# Mutating a nanobody against sulfite reductase subunit gamma

A glutamine on a target helix marks this site, lying where the starting nanobody's CDR1 and CDR3 loops converge. The target is sulfite reductase subunit gamma from Megalodesulfovibrio gigas.

Target sequence: AVVEFAGSAFEVDEDGFLNAFDDWCPEWVKYAKGSEGIGAGSADHQKIIDFLQDYYKANGIAPMVRILSKVTGFKLKQIYELFPSGPGKGACKMAGLPKPTGCV

Starting nanobody: QVQLQESGGGLVQPGGSLRLSCIASGRIVFILAMGWFRQVPGKERTFVSGIKIYGPDTYYVNSVKGRFTISRDRAKNTVYLQMNSLKPEDTAVYYCAAEDVILDIWYWGQGTQVTVSS

Backbone model:
Amino acid sequence: AVVEFAGSAFEVDEDGFLNAFDDWCPEWVKYAKGSEGIGAGSADHQKIIDFLQDYYKANGIAPMVRILSKVTGFKLKQIYELFPSGPGKGACKMAGLPKPTGCV
Amino acid sequence: QVQLQESGGGLVQPGGSLRLSCIASGRIVFILAMGWFRQVPGKERTFVSGIKIYGPDTYYVNSVKGRFTISRDRAKNTVYLQMNSLKPEDTAVYYCAAEDVILDIWYWGQGTQVTVSS
């Protein structure tokens, strides 16, 4: 499927995740932030997205929530407060990662 | 944290040209757009021109259309403002600005003086 936003077009899977990790850009972040219902974001949002980007670049898969939580210091409750759709549909999607398998 | 460094200001005669540069450094991965604002003493800072970092979109205030051209070199994290056919009313301190897509804020440079005088 194709999502059109602010003059950009993004190819996404049936759940709205970017098809290609390398298509990730600030315009995608703006789109995903709006879809998540986040107003002005925070340094905590940036920290989580930076970690997810770096982890995926290094490992080729999304981290388990336990790893995300341990490395960033955010507990699951805090991640849901920052990303209402959770670590998978919220944070991983915004960070341009593919739909996580075996991880929420 | 994003730091912006402007350069290229100076004194020029009416009809002359200047090229401003702005280098962005720090956590720039979230920068959606960059641009230029200008301020005359005693007045509020006003928009001049802007450019999306990823994509073709450029924006200009009407008074500079056709005379100023904004461009970018993404590899150098630099935005340029080519200012041609300069007029005395273009005299101002020009500020580089960058928009953070997560924080919904603008970062600002220190400003560079442009003076157009006969």

Every structure and outcome here is computed, and none is measured in an experiment. Numbering is sequential along each chain, without an antibody scheme. The parent is the best design so far, from which each variant is made.

At the start, the binder's CDR1 rests on target W24, P26, E27 and the helix carrying Q46. CDR2 meets target C25 to E27, while CDR3 reaches across target K33 and the A40 to S42 loop.

## K52R

K52R in the binder, compared with the parent, produces tighter predicted binding. The CDR2 lysine forms a salt bridge with target E27. Arginine keeps that bridge and also packs against the glutamate, so its broad guanidinium group probably fits this spot better. R52 is carried forward.

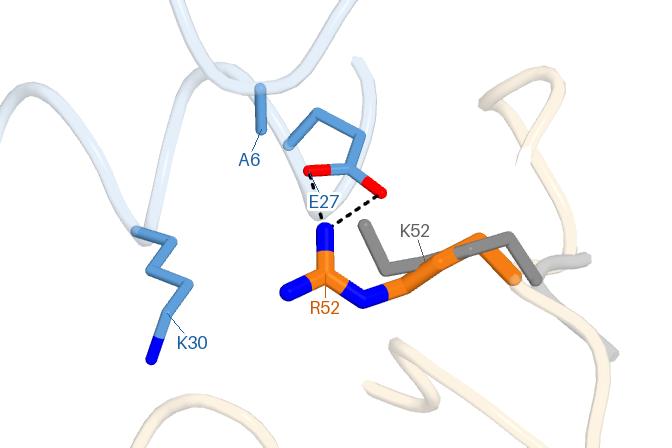
K52R is shown with the old side chain gray, the new one orange, and target A6, E27 and K30 blue. The close-ups each come from a single predicted structure, whose polar contacts are dashed; the discussion ignores those that don't recur across predictions.

## L32A

With L32A, predicted binding deteriorates versus the parent. This CDR1 leucine lies against target P26, E27 and K30, whereas alanine only grazes P26 and E27. Binder R52 gains hydrogen bonds to target A6 and S8, and binder E99 a salt bridge to target K30, but these apparently cannot replace the nonpolar packing. L32 stays.

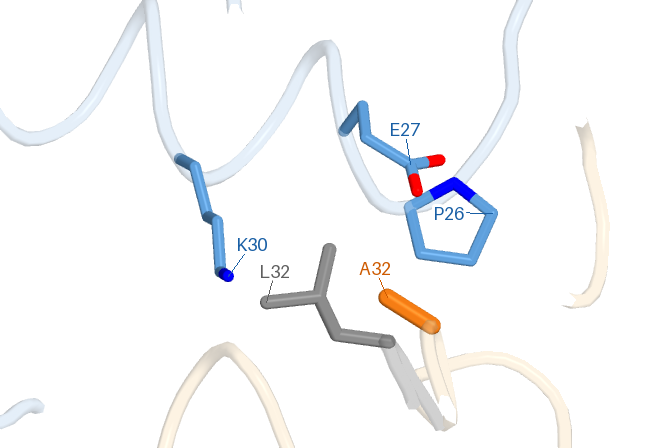
L32A is shown beside target P26, E27 and K30.

## I31F/Y54N

I31F/Y54N is likely detrimental to binding relative to the parent. CDR1 position 31 only brushes target P26 with either side chain. In CDR2, tyrosine covers target C25 and P26, while asparagine keeps only C25. Losing a ring against proline may be the cost, though neither mutation is tested alone. Both are dropped.

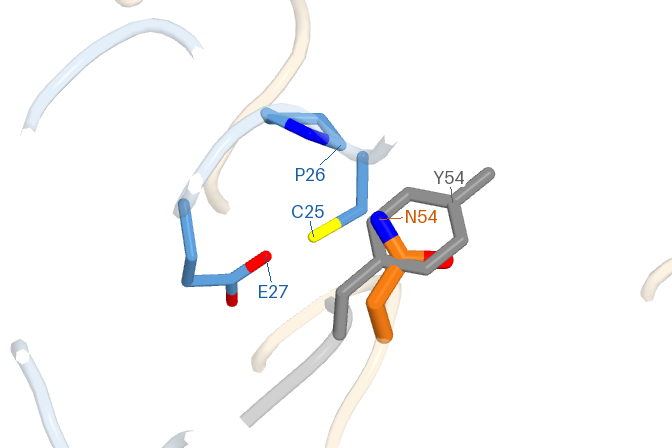
Y54N is shown with target C25, P26 and E27.

## L32F/Y54R

I read L32F/Y54R as a large loss for predicted binding. Phenylalanine keeps the leucine's contacts and adds target A6, while arginine retains target C25 but trades P26 for E27. Crowding at binder position 32 or uncovering the target proline could be responsible. The parent stands.

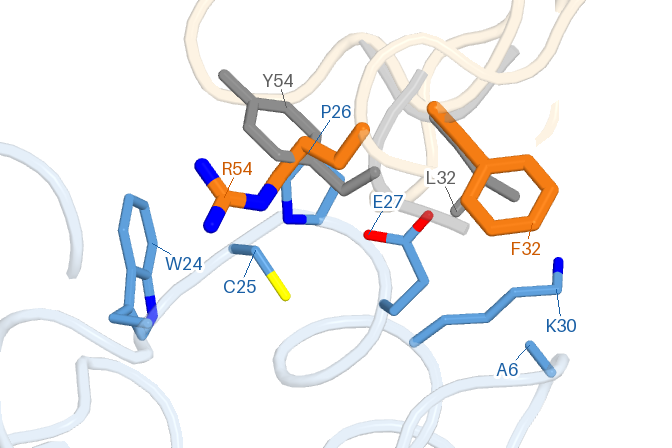
L32F/Y54R is shown among target A6, C25, P26, E27 and K30.

## Y54S/I102S

Y54S/I102S produces much looser modelled binding than the parent. Binder S54 hydrogen-bonds to target E27 but gives up C25 and P26. In CDR3, S102 preserves the backbone hydrogen bonds to target K33 and G41, yet loses the isoleucine's packing against V29 and G41. Binder L32 also loses target K30, and binder V101 loses target V29. Small polar groups seem a poor exchange for nonpolar bulk, and neither is kept.

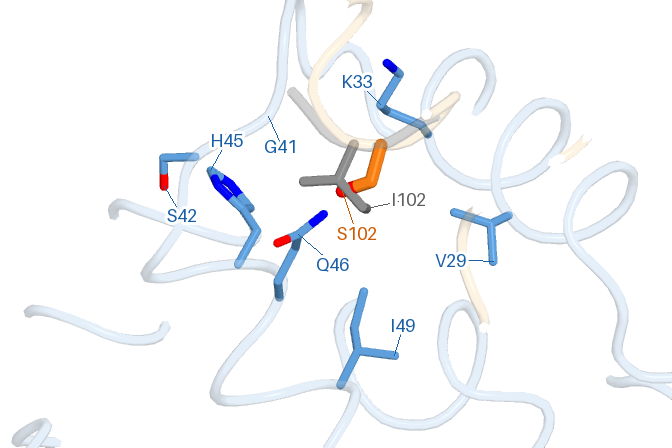
I102S is shown with target V29, K33, G41 and Q46.

## L103Y/D104G

With L103Y/D104G, predicted binding deteriorates sharply. In the parent's CDR3, L103 rests on target S42 and Q46, and binder D104 pairs with target K33 while touching A40. The variant cannot be placed reliably, so its contacts are unknown. A bulky ring, a lost charge or a more flexible backbone could each matter. The parent stays.

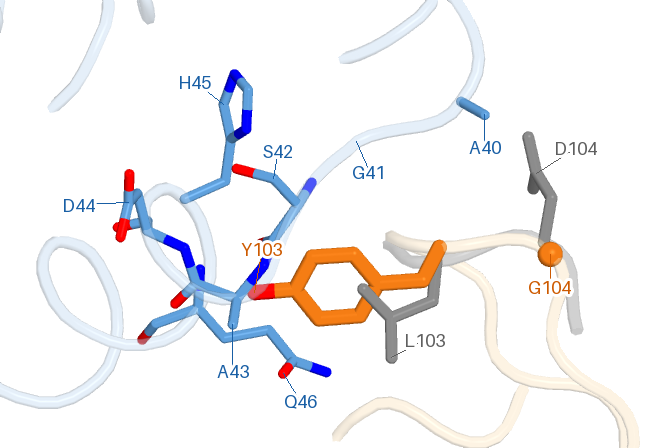
L103Y/D104G is laid onto the parent's pose near target A40, S42 and Q46.

## Y54W/G55L

Y54W/G55L is likely beneficial for binding relative to the parent. Tryptophan keeps the contact with target C25 and P26 using a larger ring. Glycine hardly reaches target S8 and E27, whereas leucine settles against G7 and E27. Binder R52 also gains a hydrogen bond to the target A6 backbone. CDR2 plausibly fills this surface better, with the credit belonging to the pair. Both mutations enter the parent.

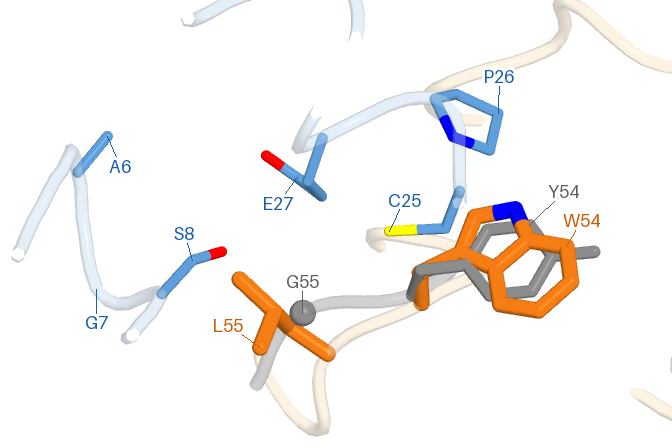
Y54W/G55L is shown with target A6, G7, C25, P26 and E27.

## L55G/L103A

As I see it, L55G/L103A is a large loss for computed binding. It removes the leucine that meets target G7 and E27 and the one that meets target S42 and Q46. No dependable arrangement of the complex emerges. Earlier designs dock with G55, which casts suspicion on L103A without isolating it. Both leucines stay.

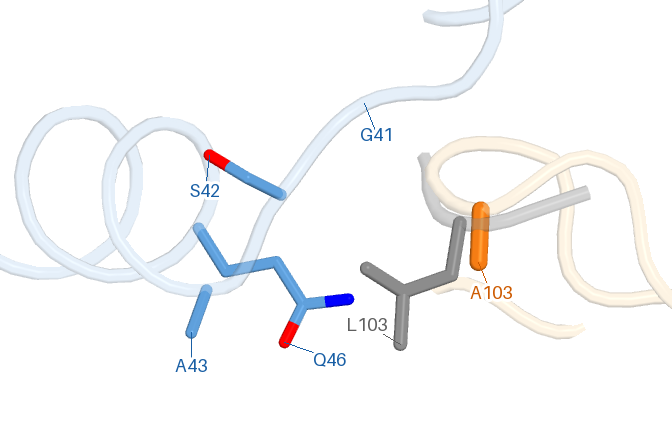
L103A is shown beside target G41, S42, A43 and Q46.

## V29H/D104E

V29H/D104E in the binder produces tighter predicted binding than the parent. In CDR1, histidine keeps the valine's packing against target W24 and adds a hydrogen bond to target Q53. Glutamate, like aspartate, bridges to target K33 and touches A40. The new hydrogen bond is the visible difference, but the longer acid may also help. Both are carried forward.

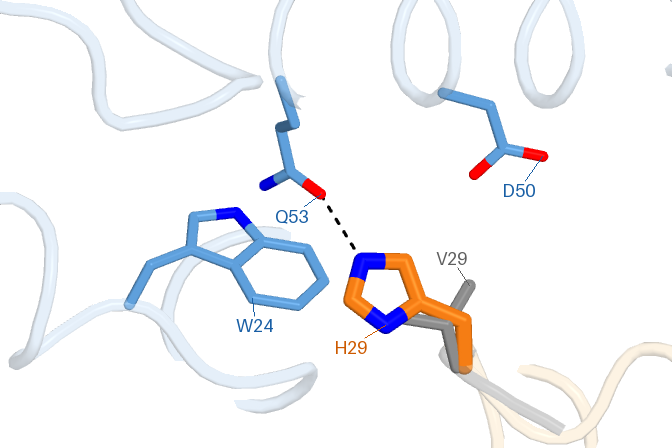
V29H is shown with target W24, D50 and Q53.

## L55V/L103V

With L55V/L103V, modelled binding deteriorates versus the parent. Binder V55 contacts target S8 in place of G7 and E27, and binder V103 keeps target S42 but loses Q46. Both remain hydrophobic, which suggests that reach and shape matter too. Neither valine is kept.

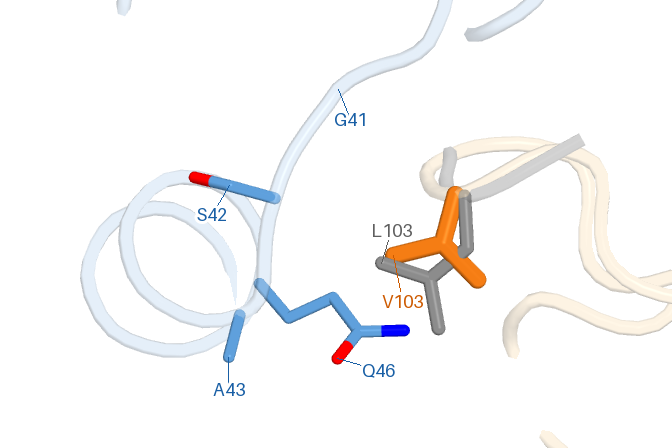
L103V is shown near target G41, S42, A43 and Q46.

## V101W/L103Q

V101W/L103Q is likely very detrimental to binding. The parent's CDR3 V101 nestles among target P26, V29 and K30, with its backbone hydrogen-bonded to K33. Tryptophan may be too large there, and glutamine puts a polar group where leucine meets target S42 and Q46. The variant's placement is too uncertain to check either idea, and it is discarded.

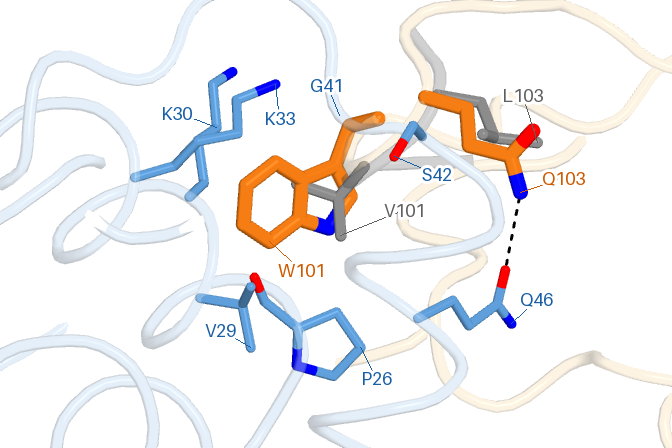
V101W/L103Q is shown with target P26, V29, K30, S42 and Q46.

## L32E/E104R

I take L32E/E104R to be a large loss for predicted binding. Binder E32 loses target P26 and K30 and puts a negative charge near E27. Binder R104 still touches target A40, but replaces the K33 salt bridge with a like-charge encounter. The backbones of binder V101 and I102 also lose their hydrogen bonds to that lysine. Repulsion at both sites is a reasonable inference, and the parent stands.

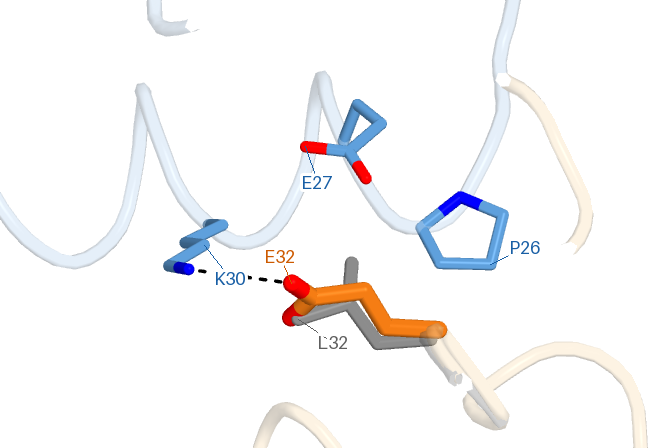
L32E is shown beside target P26, E27 and K30.

## W54R/D100A

W54R/D100A produces far looser computed binding than the parent. Arginine holds target C25 but leaves P26, and alanine removes a CDR3 hydrogen bond to target Q46. Packing shifts nearby: binder R27, F30 and I102 lose it with target Q46, D50 and G41 respectively, although I102 picks up target I49. The disturbance seems to spread beyond the mutated positions. Both mutations are dropped.

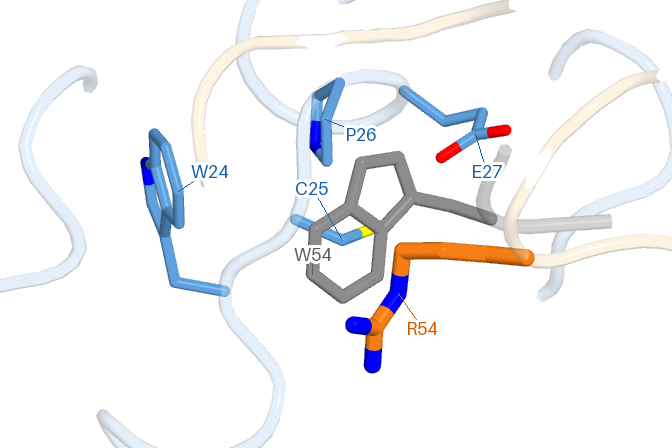
W54R is shown with target W24, C25, P26 and E27.

## L32F/R52A

With L32F/R52A, predicted binding falls far below the parent's. Phenylalanine here contacts only target P26, losing E27 and K30. Alanine forfeits the salt bridge to target E27 and the hydrogen bond to the A6 backbone, making no lasting contact. Together they probably leave that glutamate poorly engaged. L32 and R52 stay in the binder.

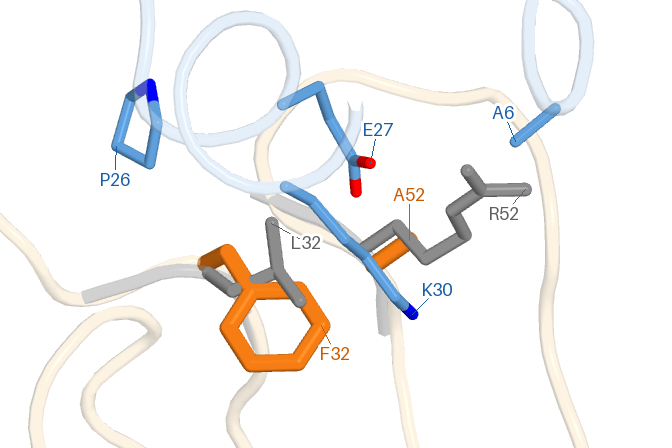
L32F/R52A is shown among target A6, P26, E27 and K30.

## L103K/E104M

L103K/E104M is likely detrimental to binding relative to the parent. Lysine maintains contact with target S42 and Q46 and adds A43. Methionine lies against target G39 and A40 but cannot form the K33 salt bridge. The lost charge pair may outweigh the added packing. The parent is retained.

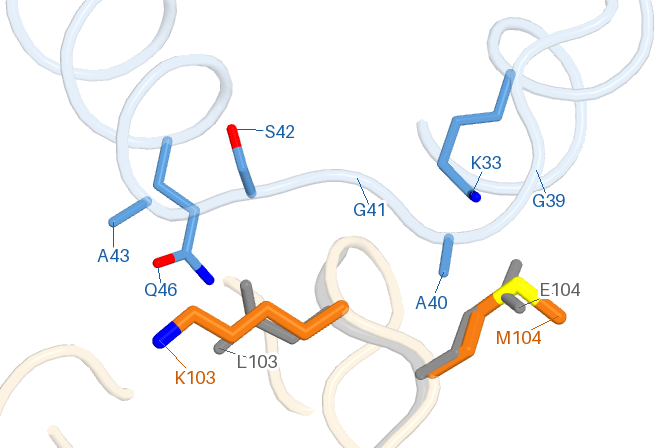
L103K/E104M is shown with target K33, G39, A40, S42, A43 and Q46.

## L55I/L103P

To my eye, L55I/L103P is a large loss for modelled binding. Isoleucine changes the branching next to target G7 and E27. Proline replaces the leucine on target S42 and Q46 and restricts the backbone, possibly distorting CDR3. Without a trustworthy docked structure, contacts cannot explain the result. Neither mutation is kept.

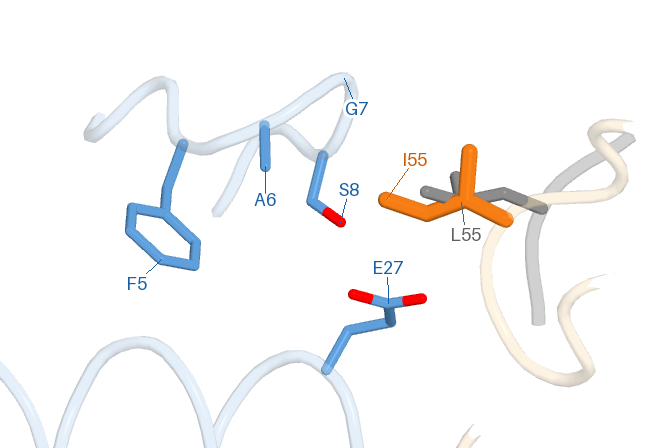
L55I is laid onto the parent's pose near target G7, S8 and E27.

## The resulting design

The best design carries V29H/K52R/Y54W/G55L/D104E. Its predicted binding is far better than the starting nanobody's, and its interface is modelled with confidence.

Final nanobody: QVQLQESGGGLVQPGGSLRLSCIASGRIHFILAMGWFRQVPGKERTFVSGIRIWLPDTYYVNSVKGRFTISRDRAKNTVYLQMNSLKPEDTAVYYCAAEDVILEIWYWGQGTQVTVSS

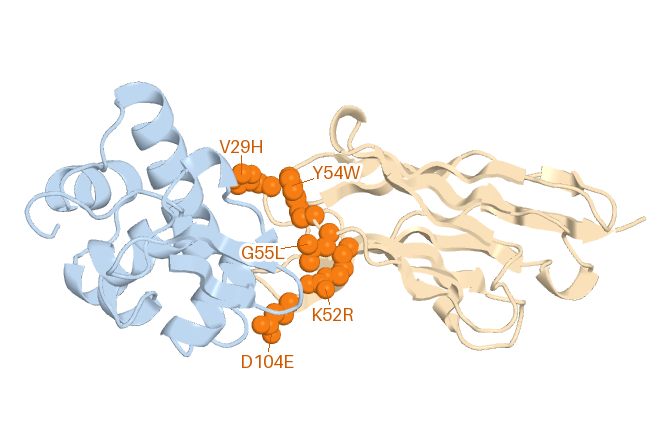
The whole final complex is shown with the target pale blue, the binder pale orange, and side chains that differ from the start as orange spheres.

## What this target wants

Around target P26 and E27, the predictions favor a binder with leucine at 32 and arginine at 52, the only preferences isolated by single mutations. Paired mutations support an aromatic ring at 54 and leucine at 55. They also support histidine at 29, against target W24 and Q53. Binder R27 and F30 contact the target's Q46 helix but remain untested.

In CDR3, the predictions favor aspartate at 100 for target Q46, aliphatic V101, I102 and L103 along the loop, and an acid at 104 facing target K33. They disfavor variants that put like charges beside target E27 or K33, remove the ring at binder position 54, or reshape the loop's aliphatic run with smaller, polar, aromatic or proline residues.